# Nanobody variants against 30S ribosomal protein S23

The target is 30S ribosomal protein S23.

Target sequence: MRRKHHDLRLWQESMILVREIYEATEKFPRDEVYSLTNQMRRAAISVPSNIAEGAGRMGPKEFLQFLSIARGSLSELDTQIILAKDLGYLNDTRNIQNRIERIFSLFGGLMNSLKGKVAN

Starting nanobody sequence: ELQLVESGGGLVQAGGSLTVSCAASGDISSAFSLGWSRQAPGKERELVAEIFFFGSINYADTVKGRFTISRDNAKNTLYLQMNSLKPEDTAMYYCAATRFGDEGWLEDHWGQGTQVTVSG

Structure prediction before any mutation:
Amino acid sequence: MRRKHHDLRLWQESMILVREIYEATEKFPRDEVYSLTNQMRRAAISVPSNIAEGAGRMGPKEFLQFLSIARGSLSELDTQIILAKDLGYLNDTRNIQNRIERIFSLFGGLMNSLKGKVAN
Amino acid sequence: ELQLVESGGGLVQAGGSLTVSCAASGDISSAFSLGWSRQAPGKERELVAEIFFFGSINYADTVKGRFTISRDNAKNTLYLQMNSLKPEDTAMYYCAATRFGDEGWLEDHWGQGTQVTVSG
């Protein structure tokens, strides 16, 4: 049975991002398995995981807190994509970067709307 | 465009009970929140009760223990069961639905209201 957060565009896009990161890191140098590869995959997984955690809590204030944590993980991942490209591990990052920008936009819209409702 | 139509208002004696309903023209099962607000003559509109997509319910302090919000997703209908009514509960009662927008924003939709008058 689907949970309510499965219908969130934000969660859906972040799940796609996880798949894209696993695919993108698949051929990273073996020396990175316990370093950049692991860190990127953990950051990517953390995004939808914290969205789901927030959605499972009991109120909009807690939801906003977990969304803030999830957005932080997306920021970490964004930096790691840039680093991976600079190190030569990734060549064409346009699709992943466009998805990250989309997810940031969705975070911005939802979190700003939530702040308005929590303040009352 | 989502339309909300309240019904079930009327005149009731103090200490009595009344149920108001809100019928939606579209699917509200994935809404961020569904709620009731009220506005008494000469006063500002105030939140009465709200049910969030994550399952939690918020009640105004003035109605806790007396009012119960519920929903029937199959009928696209929101309810407010009002017990132990007081003259101070006299107001126009408005249904609201807050939905996730395609760009992440929360979008508010309001009904036209139904009058509840508590005499005695």

All structures and binding outcomes described here come from computation, not from measurement.

## Trial 1: T98Q, G104T and W105T

The CDR3 replacements T98Q, G104T and W105T together score below the starting design, which remains the current lead. Neither sequence is placed reliably on the target, so contacts cannot explain the difference, and no single replacement can be blamed.

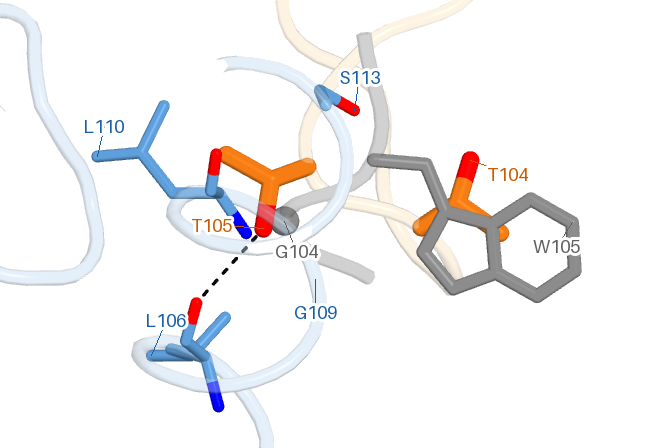
G104T and W105T near target L106, G109, L110 and S113, with old side chains in gray, new ones in orange and target residues in blue. The close-ups each come from a single predicted structure, whose polar contacts are dashed; the description keeps to bonds found in a majority of the models.

## Trial 2: S30N

S30N, in CDR1, is expected to enhance affinity and becomes the current lead. The model now settles on a binding position, in which N30 lies against target D7 and forms a hydrogen bond with it. The amide of asparagine reaches farther than the hydroxyl of serine, which may make it a better partner for this aspartate.

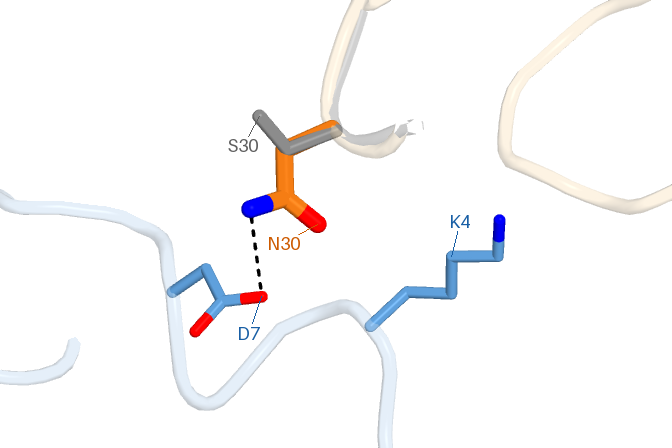
S30N with target K4 and D7.

## Trial 3: D102T

The CDR3 replacement D102T scores far below the current lead and is dropped. D102 only grazes target R102 and L106, yet with threonine the nanobody has no dependable placement. Such slight contacts do not explain so large a loss. Removing the negative charge, or adding a β-branched side chain, may disturb the loop.

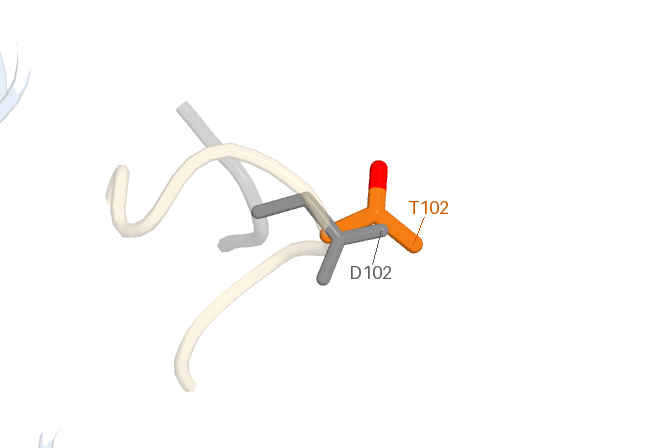
D102T laid onto the earlier design's pose, with no target residue near enough to draw.

## Trial 4: G104R

With G104R, also in CDR3, the design comes out far behind in the prediction, so glycine stays. The backbone of G104 forms a hydrogen bond with the backbone of target L110, whereas the arginine variant yields no trustworthy complex. Such a bond requires the main chains to approach closely, and there is probably no room for a long side chain.

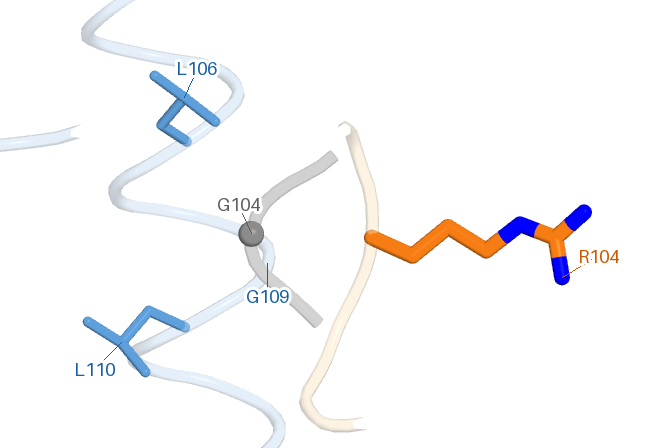
G104R laid onto the earlier design's pose, beside target L106, G109 and L110.

## Trial 5: E103D

E103D shortens an acidic CDR3 side chain and scores above the current lead, which it replaces. E103 forms a salt bridge with target R102, while D103 only brushes target S105, L106 and G109. The nanobody's own L106 also loses its packing against target L114. These losses do not account for the gain, although the shorter residue may fit more easily beside the target helix.

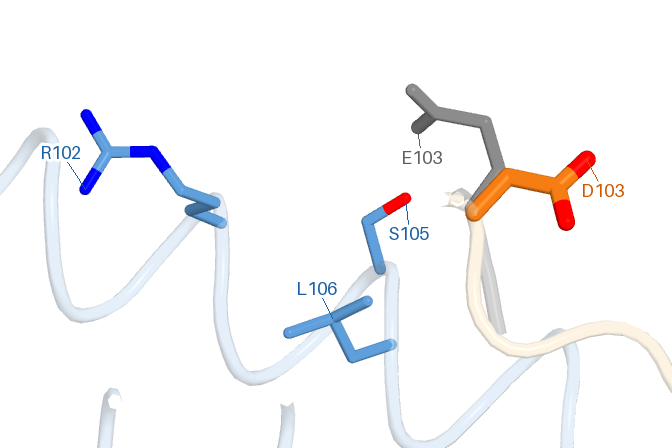
E103D with target R102, S105 and L106.

## Trial 6: W105S

The CDR3 replacement W105S comes out ahead in the prediction and is carried forward. Tryptophan rests against target G109 and N112, and serine keeps only the G109 contact. Meanwhile, nanobody L106 regains its packing against target L114. Removing the bulky ring plausibly lets the neighbouring leucine settle into a hydrophobic contact worth more than the one given up.

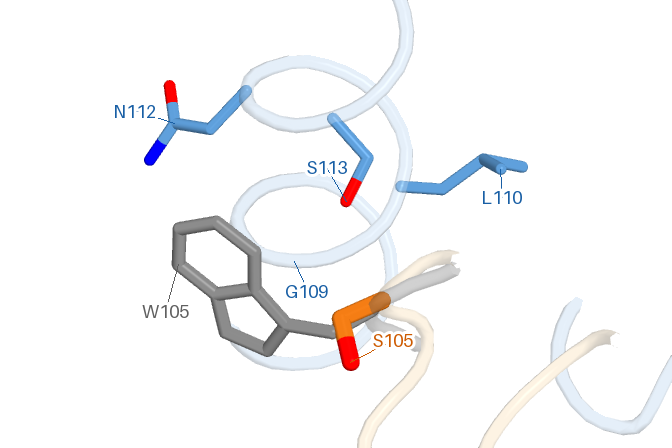
W105S with target G109, L110, N112 and S113.

## Trial 7: D102E

D102E scores about level with the current lead and is not adopted. At this CDR3 position, aspartate lightly contacts target R9 and L106, and glutamate skims only the leucine. Set beside D102T, the result suggests that length matters little here as long as the residue stays acidic or avoids β-branching.

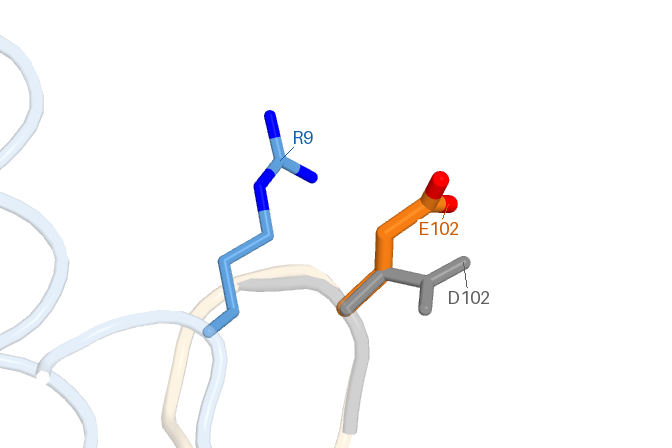
D102E with target R9.

## Trial 8: F54N

F54N, in CDR2, is expected to reduce affinity, and the current lead stands. The phenylalanine spreads across target A55, R57, M58, G59, P60 and F63, which form a loop and its flanking helices. Asparagine trades this packing for hydrogen bonds to the backbone of target A55 and R57, and nanobody N30 loses its hydrogen bond to target D7. The new polar bonds apparently do not repay the loss of a broad nonpolar contact.

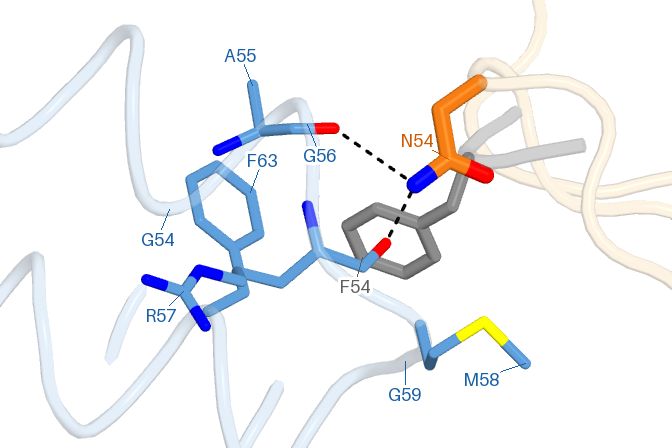
F54N with target G54 through G59 and F63.

## Trial 9: F52S, F53W and D102E

Combining F52S and F53W in CDR2 with D102E in CDR3 makes the nanobody more likely to bind, by the model, and all three enter the current lead. F52 lies against target P60, whereas S52 has no consistent partner. W53 keeps the packing of F53 against target K4, A55 and F63, and adds contact with target L8 and a backbone hydrogen bond to K4. E102 only grazes target L106.

Elsewhere, nanobody N30 gains packing against target K4 and a hydrogen bond to its backbone. Nanobody F32 loses contact with target P60, as does nanobody F54 with target A55 and R57. Because D102E alone is neutral, the CDR2 pair is the likelier source of the gain, perhaps through a closer fit around target K4, but its two replacements cannot be separated.

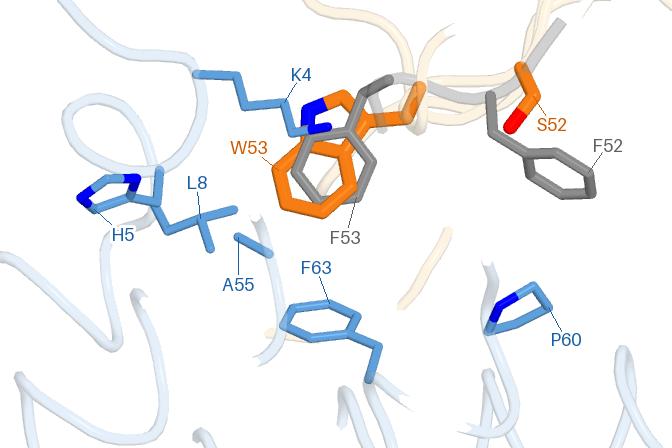
F53W and F52S with target K4, H5, L8, A55, P60 and F63.

## Trial 10: F32Q, G104K and S105H

F32Q in CDR1, with G104K and S105H in CDR3, scores far below the current lead and is discarded. In the lead, F32 contacts target L114, G104 bonds to the backbone of target L110, and nanobody S105 rests on target G109. The variant cannot be positioned with confidence. G104K resembles the unfavorable G104R and is a reasonable suspect, though the other replacements may contribute.

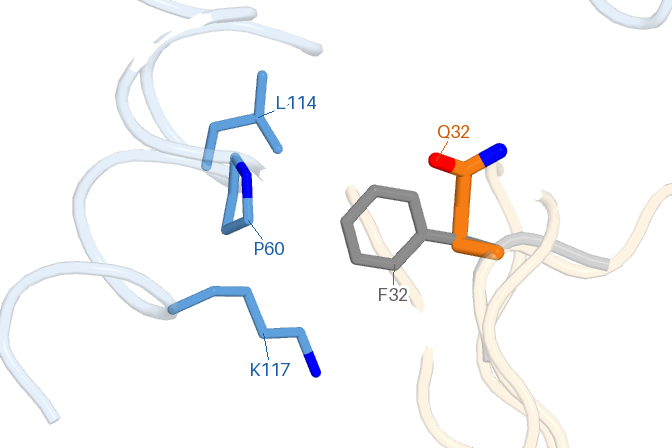
F32Q laid onto the earlier design's pose, beside target P60, L114 and K117.

## Trial 11: N30S, D103E and S105R

N30S in CDR1, with D103E and S105R in CDR3, comes out behind in the prediction and is not kept. N30 packs and hydrogen bonds with target K4 and D7, while S30 retains only a faint contact with D7. Nanobody positions 103 and 105 keep the same partners. The lost CDR1 bonds offer the simplest explanation, but D103E also reverses an earlier gain.

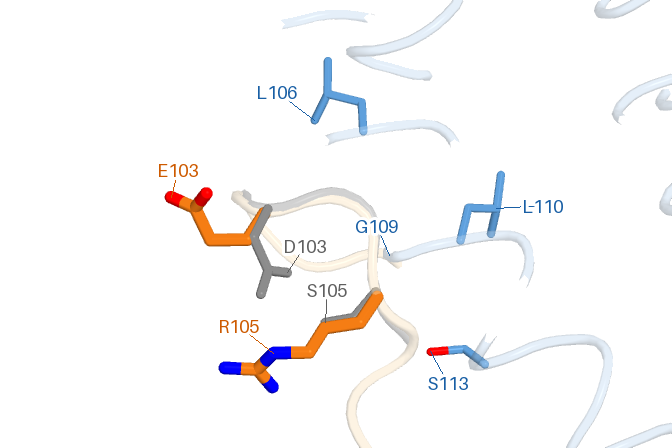
S105R and D103E with target L106, G109, L110 and S113.

## Trial 12: W53L, E102D and G104V

W53L in CDR2, with E102D and G104V in CDR3, is expected to reduce affinity sharply, leaving the current lead in place. No reliable complex emerges. Leucine may be too small to cover target K4, L8, A55 and F63 as tryptophan does, and valine may obstruct the backbone bond to target L110. E102D is a less likely cause, since the two acids score alike in trial 7.

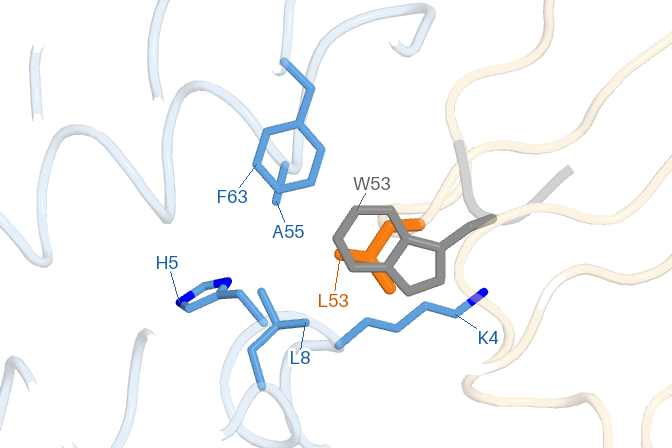
W53L with target K4, H5, L8, A55 and F63.

## Trial 13: F32L

The CDR1 replacement F32L leaves the nanobody far less likely to bind, by the model, so phenylalanine is retained. Both side chains contact target L114, but in the variant nanobody L106 no longer packs against target L110. The aromatic ring may help organize this hydrophobic cluster, although the contact change is modest for so large an effect.

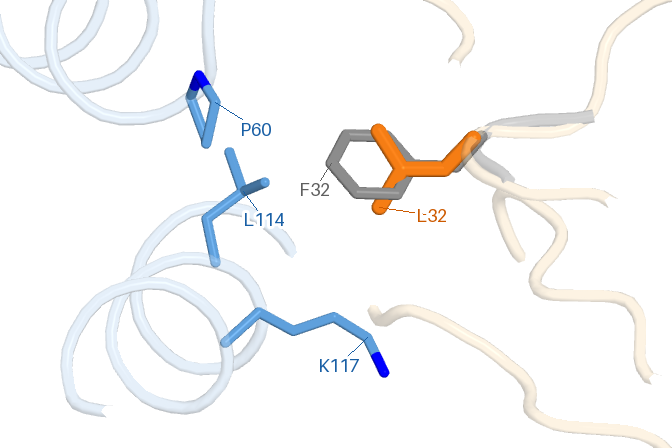
F32L with target P60, L114 and K117.

## Trial 14: S105R

S105R alone leaves predicted affinity essentially unchanged, and the current lead keeps serine. Both residues rest against target G109. This CDR3 position therefore accepts a long, flexible side chain, which suggests that the drawback of tryptophan is its rigid bulk. The result also points to N30S, D103E or both as the cause of the loss in trial 11.

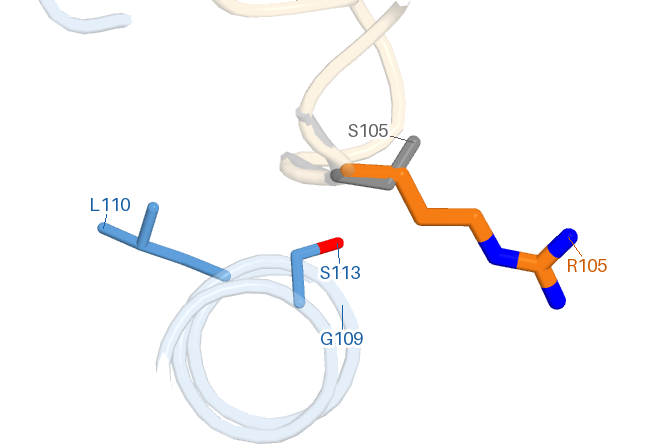
S105R with target G109, L110 and S113.

## Trial 15: F54L

F54L, in CDR2, comes out far behind in the prediction and is set aside. Phenylalanine covers target M58, G59, P60 and F63, whereas leucine contacts target K4 and G56 instead. Target K4 loses its packing with nanobody N30 and its backbone hydrogen bond with nanobody W53, and now lies near the like charge of nanobody R71. Together with F54N, this suggests that the site needs an aromatic ring and that hydrophobicity alone is insufficient.

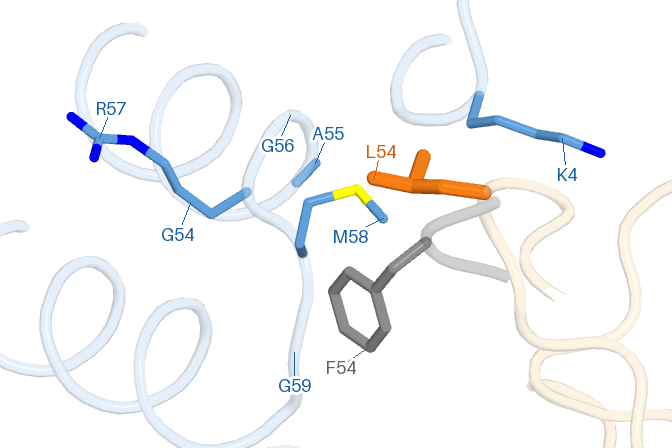
F54L with target K4 and G54 through G59.

## Trial 16: D103N

The CDR3 replacement D103N scores about the same as the current lead, which is unchanged. Both residues make only glancing contact with target S105, L106 and G109. Asparagine is similar in size to aspartate but uncharged, so the advantage over glutamate probably reflects length rather than charge.

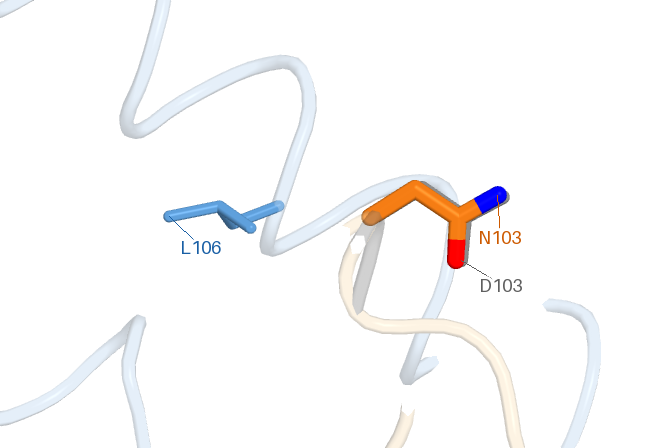
D103N with target L106.

## Overall best design

The best design is that of trial 9, which scores far above the start and has a confidently predicted interface. It carries S30N, F52S, F53W, D102E, E103D and W105S.

Final sequence: ELQLVESGGGLVQAGGSLTVSCAASGDISNAFSLGWSRQAPGKERELVAEISWFGSINYADTVKGRFTISRDNAKNTLYLQMNSLKPEDTAMYYCAATRFGEDGSLEDHWGQGTQVTVSG

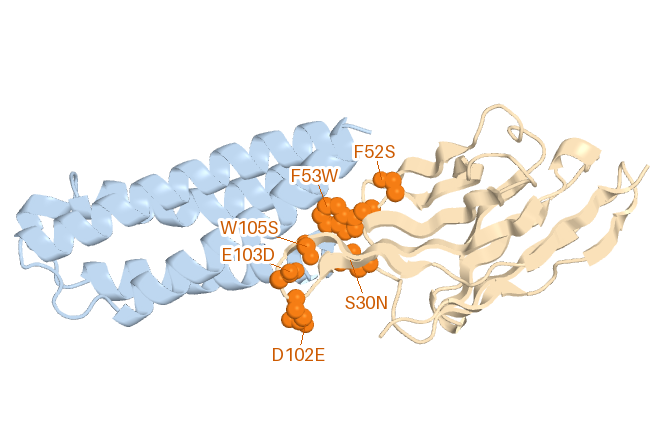
The whole final complex, with the target in pale blue, the nanobody in pale orange and side chains that differ from the start as orange spheres.

## What this target wants from a binder

The predictions favor an aromatic core with polar contacts around it. Nanobody F54 covers target M58 to P60 and F63, and nanobody F32 meets target L114. Leucine is a poor substitute at either position. Nanobody W53 spans target K4, L8, A55 and F63, though it is never tested alone. At nanobody position 30, asparagine is preferred to serine and hydrogen bonds to target K4 and D7.

In CDR3, the predictions favor glycine at 104, where the backbone bonds to target L110. Nanobody F100 contacts target L8 and L110, nanobody L106 lies along target L110, S113, L114 and K117, and nanobody D108 forms a salt bridge with target K117. These three positions are never varied, so the case for two hydrophobic residues and an acid rests on modelled contacts alone.

At the edge of the interface, the model prefers aspartate or glutamate at nanobody position 102, aspartate or asparagine at 103, and serine or arginine at 105. It disfavors threonine at 102, glutamate at 103, tryptophan at 105, adding a side chain at 104, and removing the rings at 32 and 54.